The target is a putative Se/S carrier protein-like domain-containing protein from Clostridiaceae.

Target sequence: MSSTTFSIVAFTSTHDAIRSETEIKREGIACRLIPTPPEVSAGCGLALRIAPEDEEAVRQILARCEVAGAYYSLTRDGSERRVERRDC

Starting nanobody, numbered sequentially: QVQLQESGGGLVQPGGSLRLSCAASGRISSTDLSSWFRQAPGKEREFVAVAIWSDGRQFYADSVQGRFTVSRDDAKNTVYLQMNSLKPEDTAVYYCAILVIKSRRSAVEYWGQGTQVTVSS

Backbone model:
């Protein structure tokens, strides 16, 4: 496949980013902390990268943990990058 | 009551180096995560770096990647930011923060008062 898409969760707090990674992994879902992409305006500098198919489960996990996050899609197509805010 | 204080700031020429220190005024039970932020005049505070000491991962803002390094001295409960190849755009007040995780749901975050770094020829 010539393009790859990920879901990105951005946080305003570094604590929330770290805590979210821990809670998501505890539920058996793969995720990885990354530097917040420059196209994302979140304030803390850390974001989570997750598989798009896991986004709904992640939303529910974070809601139960009372962690607010902003969701984006990141698509890489060769040398091009697109970052788009996801509602809901 | 624990407070953090940054030190090591100052005036430096472009291309120079500085090492900032972040030390606690009292006892901190642990240092689980350390971070650095900076704020230039008229701009919002921005992320510089973070280190997760439990697993050794470190993350840097794109603008400082490859030039700045976070380290610590566990014996002294001191966190450092090594800044190399400094540029005028690195001019800012630099703040450190230390996160102490108390339990699964509880953490305490300590913040410093800031130290000025000025990069000017």
């Amino acid at each position: 496949m010539s393009s790859t898409t990920f879901s990105i969760v951005a946080f305003t707090s570094t604590h929330d980013a770290i805590r979210s990674e821990t809670e998501i992994k505890r539920e058996g879902i793969a995720c990885r902390l990354i530097p917040t992409p420059p196209e994302v305006s979140a304030g803390c500098g850390l974001a989570l990268r997750i598989a798009p198919e896991d986004e709904e489960a992640v939303r529910q996990i974070l809601a139960r943990c009372e962690v607010a996050g902003a969701y984006y899609s990141l698509t890489r197509d060769g040398s091009e990058r697109r970052v788009e805010r996801r509602d809901c | 009551q624990v407070q953090l204080q940054e030190s090591g700031g100052g005036l430096v020429q472009p291309g120079g180096s500085l090492r900032l220190s972040c030390a606690a005024s009292g006892r901190i039970s642990s240092t689980d995560l350390s971070s650095w932020f900076r704020q230039a005049p008229g701009k919002e505070r921005e992320f510089v770096a973070v280190a997760i000491w439990s697993d050794g991962r470190q993350f840097y803002a794109d603008s400082v990647q490859g030039r700045f390094t976070v380290s610590r001295d566990d014996a002294k409960n001191t966190v450092y930011l090594q800044m190399n190849s400094l540029k005028p755009e690195d001019t800012a007040v630099y703040y450190c923060a230390i996160l102490v995780i108390k339990s699964r749901r509880s953490a305490v975050e300590y913040w410093g008062q800031g130290t000025q770094v000025t990069v000017s020829s």

Every structure and every change in binding described here is computed, not measured.

With lysine in place of Leu33 in CDR1 and threonine in place of Ile52 in CDR2, does the binder hold the target more or less avidly? Far less avidly, the prediction says. Both original side chains rest against the target's helical Ile18, and Leu33 also touches Thr14. The variant has no reliable pose, perhaps because polar groups suit this greasy patch poorly. The starting design remains the parent.

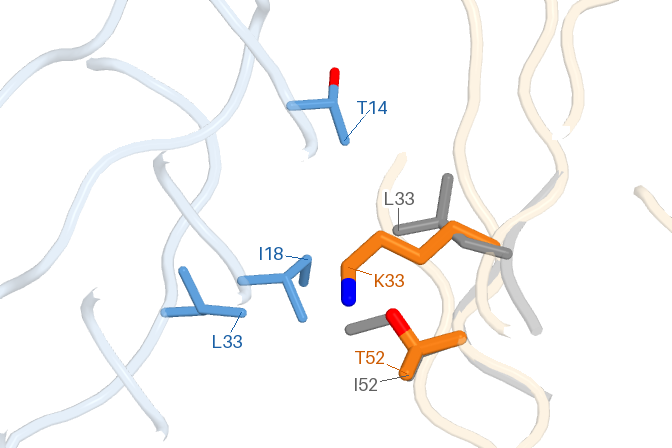
Lys33 and Thr52 overlaid on the parent's pose near target Thr14, Ile18 and Leu33, with old side chains gray, new ones orange and target residues blue. The close-ups each come from a single predicted structure, whose polar contacts are dashed; the text counts only contacts that most of the models share.

In CDR3, would valine in place of Leu99, glutamate in place of Arg104 and valine in place of Ala107 be a gain or a loss? A predicted loss. The parent's Leu99 and Ala107 lie against the target's His15, while Arg104 forms a salt bridge with its Glu23. Glutamate could repel that partner, but the variant's placement is uncertain and the valines may share the blame.

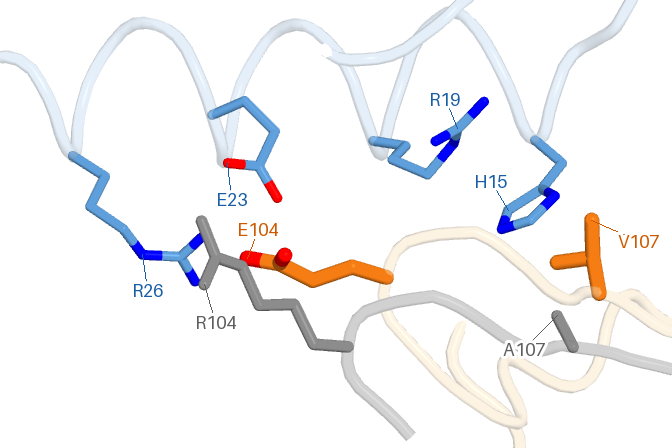
Glu104 and Val107 overlaid on the parent's pose near target His15, Arg19, Glu23 and Arg26.

How does aspartate in place of Phe59, in CDR2, affect binding strength? Predicted strength falls sharply. The ring covers Leu33, Ile34, Pro35 and Leu46 on the target's strands, and without it no convincing complex emerges. A short, charged side chain probably cannot cover this hydrophobic surface and is costly to bury.

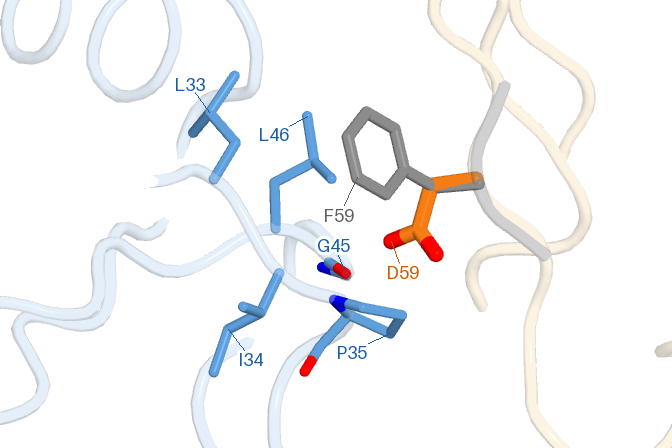
Asp59 overlaid on the parent's pose near target Leu33, Ile34, Pro35 and Leu46.

With proline in place of the binder's Leu33, is binding more or less avid? More avid, the prediction suggests, and this variant becomes the parent. Leucine touches the target's Thr14 and Ile18, whereas proline keeps only Ile18. The contacts don't explain the gain, though proline may steady CDR1 while staying nonpolar.

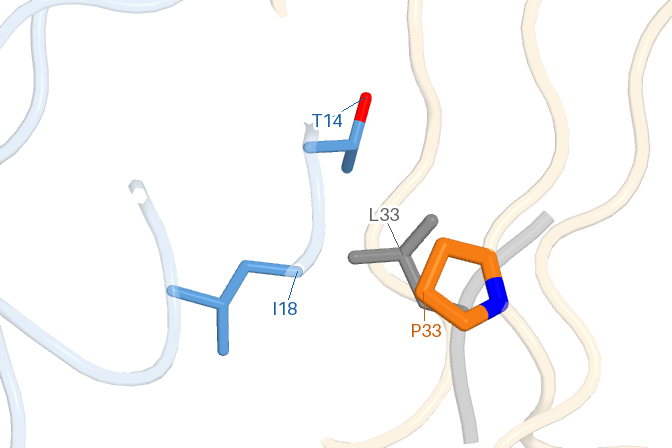
Pro33 beside target Thr14 and Ile18.

Would arginine in place of Ile52 be a gain or a loss? A large predicted loss. Isoleucine meets the target's Ile18, one hydrocarbon against another, while the arginine variant has no dependable pose. The long, charged side chain likely fits badly here.

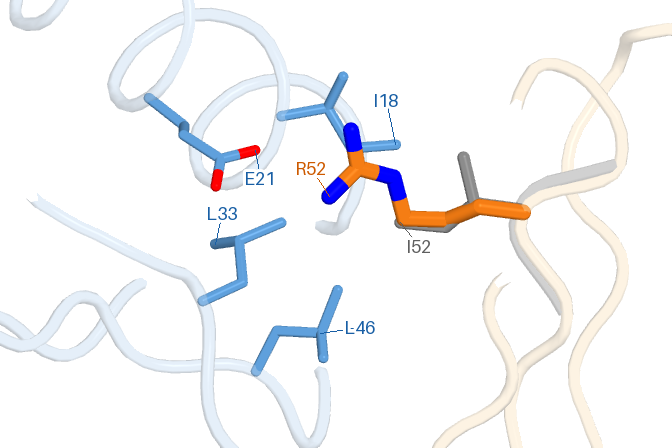
Arg52 overlaid on the parent's pose near target Ile18, Glu21, Leu33 and Leu46.

What do leucine in place of Ile52 and histidine in place of Arg104 do to binding strength? Computed strength increases, and both edits carry forward. Leucine preserves the contact with the target's Ile18. Histidine keeps a backbone hydrogen bond to the target's His15 and trades the Glu23 salt bridge for a hydrogen bond, nestling against Arg19 and Glu23. It also removes a positive charge near the target's Arg26. That may help, but neither edit is tested alone.

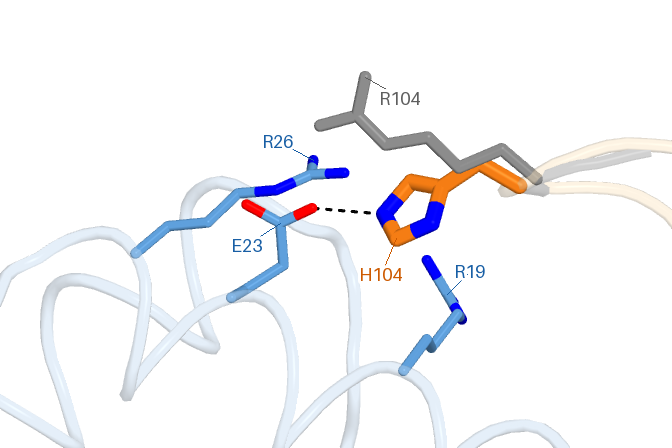
His104 beside target Arg19, Glu23 and Arg26.

After aspartate in place of Phe59 and glutamine in place of His104, does the binder bind more or less avidly? Much less avidly, as modelled. The parent's ring on the target's strands and its histidine by Glu23 are both gone, and no trustworthy pose remains. Aspartate was already damaging alone, so this says little about glutamine.

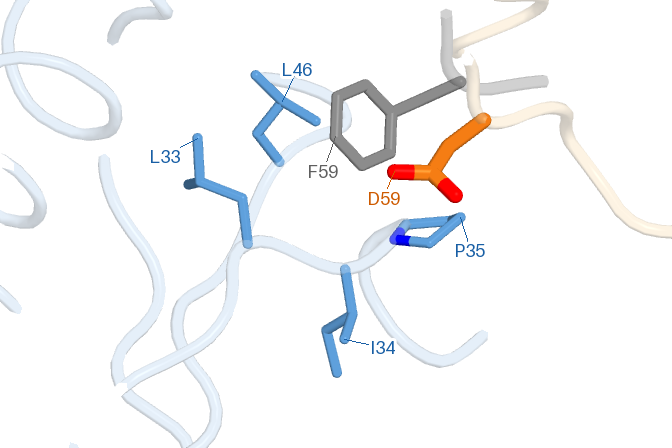
Asp59 with target Leu33, Ile34, Pro35 and Leu46.

Would isoleucine in place of Val50, phenylalanine in place of Arg57 and leucine in place of Ala107 be a gain or a loss? A heavy predicted loss. In the parent, CDR2's Val50 touches the target's Leu46, Arg57 pairs with its Glu21, and Ala107 meets its His15. The variant cannot be placed with confidence; crowding and the missing salt bridge are both plausible causes.

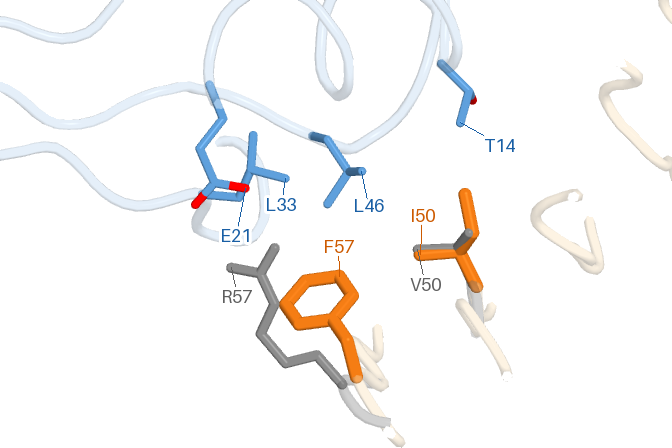
Phe57 and Ile50 overlaid on the parent's pose near target Thr14, Glu21, Leu33 and Leu46.

How does binding respond to valine in place of Leu52, lysine in place of Arg57 and serine in place of CDR3's Arg105? It is predicted to weaken greatly, leaving the pose in doubt. Valine may fall short of the target's Ile18, and lysine, though still positive, may not reproduce arginine's pairing with Glu21. Arg105 only grazes the target in the parent, but its share is unknown.

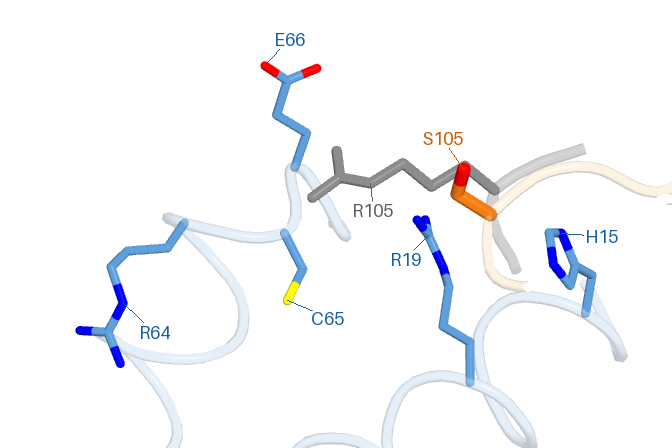
Ser105 with target His15, Arg19, Arg64, Cys65 and Glu66.

With serine in place of Ala107, is binding more or less avid? Apparently neither; predicted binding is about the same. Serine keeps alanine's contact with the target's His15 and adds a hydrogen bond, and the binder's Ile101 now reaches His15 too. The new bond may only repay the cost of taking a hydroxyl out of water. The parent keeps alanine.

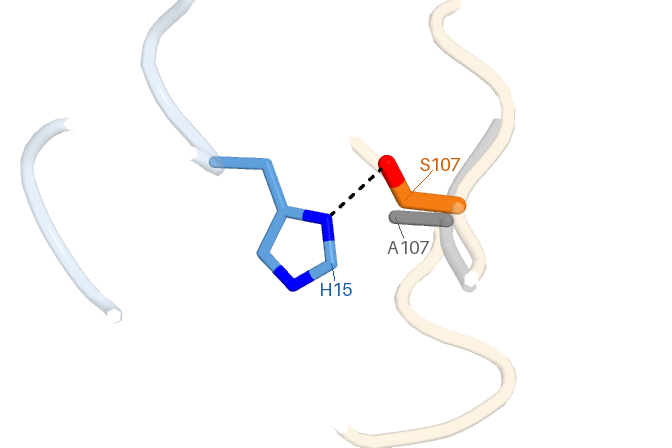
Ser107 beside target His15.

Would aspartate in place of both Arg57 and Arg105, with isoleucine in place of Ser106, be a gain or a loss? A large computed loss. Asp105 gains a salt bridge to the target's Arg19, and Ile106, like serine, merely brushes His15. Asp57, however, has no lasting contact where arginine paired with the target's Glu21. The new salt bridge may be a poor substitute for the old.

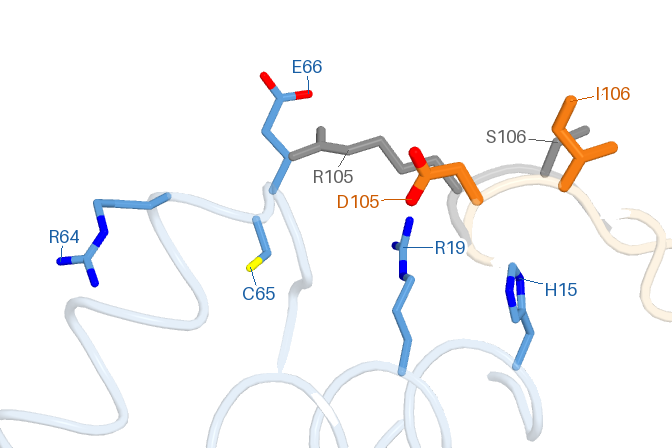
Asp105 and Ile106 with target His15, Arg19, Arg64, Cys65 and Glu66.

What is the impact of lysine in place of Leu52 and phenylalanine in place of Leu99? Predicted binding strength drops steeply, and no clear pose survives. The parent's Leu52 sits on the target's Ile18, and Leu99 on Thr14 and His15. Lysine recalls the earlier trouble with arginine at 52, though the bulkier ring could also crowd the helix.

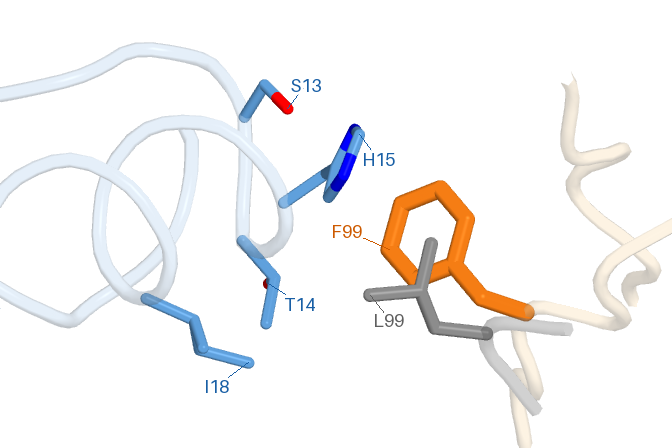
Phe99 overlaid on the parent's pose near target Ser13, Thr14, His15 and Ile18.

After glutamine in place of Arg105 and asparagine in place of Ala107, is the target held more or less avidly? Far less avidly, by prediction. Asn107 keeps alanine's contact with the target's His15 and adds a hydrogen bond, while Gln105 loses arginine's light touch. Meanwhile the binder's unedited His104 loses its hydrogen bonds to His15 and Glu23 and its packing against Arg19, which suggests the loop has shifted.

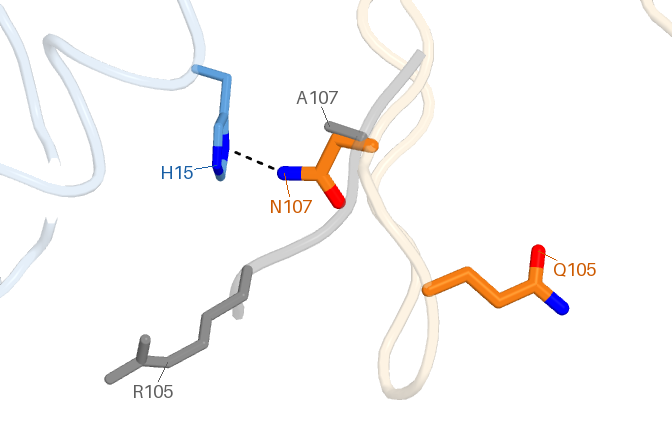
Gln105 and Asn107 near target His15, with the parent overlaid on the new pose.

Would methionine in place of Phe59 and threonine in place of Ser106 be a gain or a loss? A loss, as computed. Methionine reaches the same strand residues as phenylalanine, and threonine still only skims the target's His15, but the binder's His104 slips off Arg19. A flexible chain may cover the strands less well than a ring, or threonine may nudge CDR3.

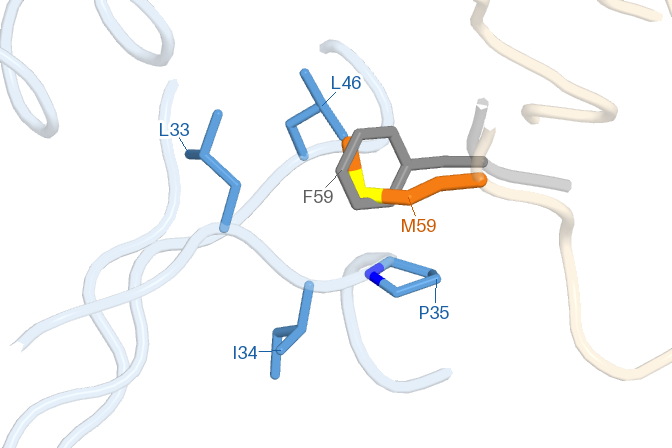
Met59 beside target Leu33, Ile34, Pro35 and Leu46.

How do isoleucine in place of Arg57 and tyrosine in place of CDR3's Glu109 affect binding strength? Modelled strength decreases markedly, and the pose becomes uncertain. The parent's Glu109 hardly meets the target's Thr14, whereas Arg57 makes the salt bridge to Glu21. That makes isoleucine the likelier cause, though tyrosine's bulk could matter.

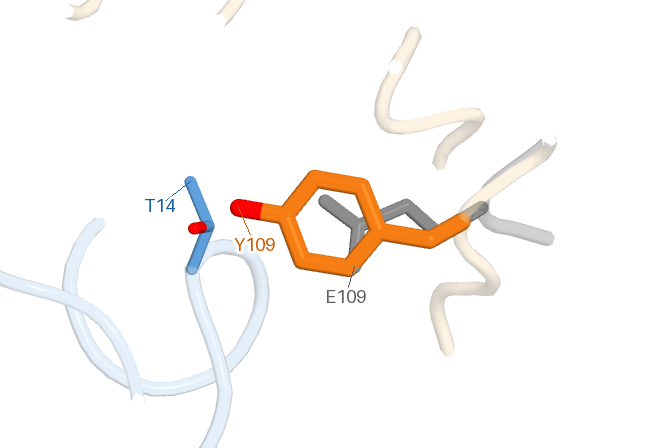
Tyr109 overlaid on the parent's pose near target Thr14.

With threonine in place of Leu99, arginine in place of His104 and serine in place of Ala107, is binding more or less avid? More avid, the prediction says, and all three edits are kept. Threonine touches the target's Thr14 and His15 more lightly than leucine, while the binder's Pro33 now meets Thr14 and its Ile101 meets His15. Arg104 swaps histidine's hydrogen bonds for the Glu23 salt bridge, despite nearby Arg26, and Ser107 hydrogen-bonds to His15. Serine alone changed little, so the gain probably involves the other edits, perhaps by letting the loops settle.

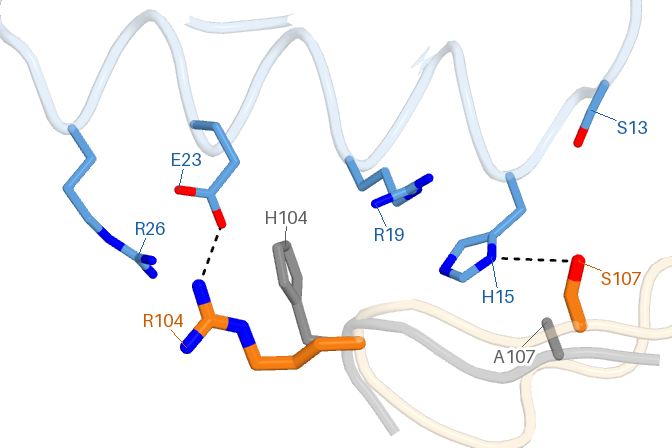
Arg104 and Ser107 with target Ser13, His15, Arg19, Glu23 and Arg26.

That design is the best overall, with a confidently modelled interface and far better predicted binding than the start. It differs by Pro33, Leu52, Thr99 and Ser107.

Final sequence: QVQLQESGGGLVQPGGSLRLSCAASGRISSTDPSSWFRQAPGKEREFVAVALWSDGRQFYADSVQGRFTVSRDDAKNTVYLQMNSLKPEDTAVYYCAITVIKSRRSSVEYWGQGTQVTVSS

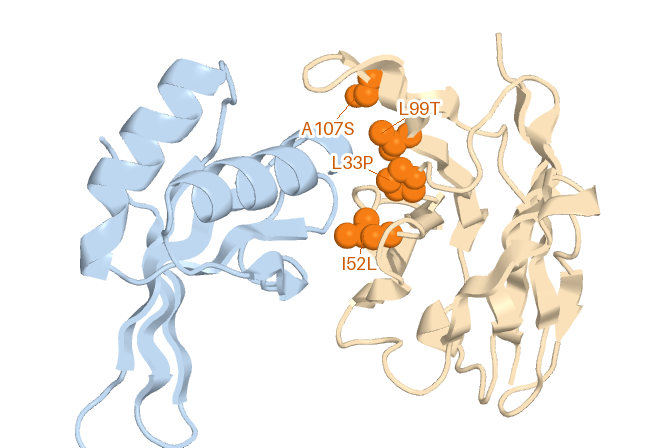
The final complex, target pale blue and binder pale orange, with side chains that differ from the start as orange spheres.

The predictions favor a hydrophobic center: the binder's Phe59 across the target's Leu33, Ile34, Pro35 and Leu46, Val50 on Leu46, and Leu52 on Ile18 and Leu46. Beside it, the binder's Pro33 meets Thr14, and framework Phe37 and Phe47 rest on the target's Cys44 and Gly45.

Around that center, they favor arginine at binder position 57 for the target's Glu21, and arginine or histidine at 104 for Glu23. The target's His15 is well served by Ile101 and a small alanine or serine at 107, with threonine accepted at 99. The clearest things to avoid are aspartate at 59 and positive charge at 52. Replacing Arg57 or Arg105, or going larger than serine at 107, also always accompanies weaker predicted binding, though only in combination with other edits.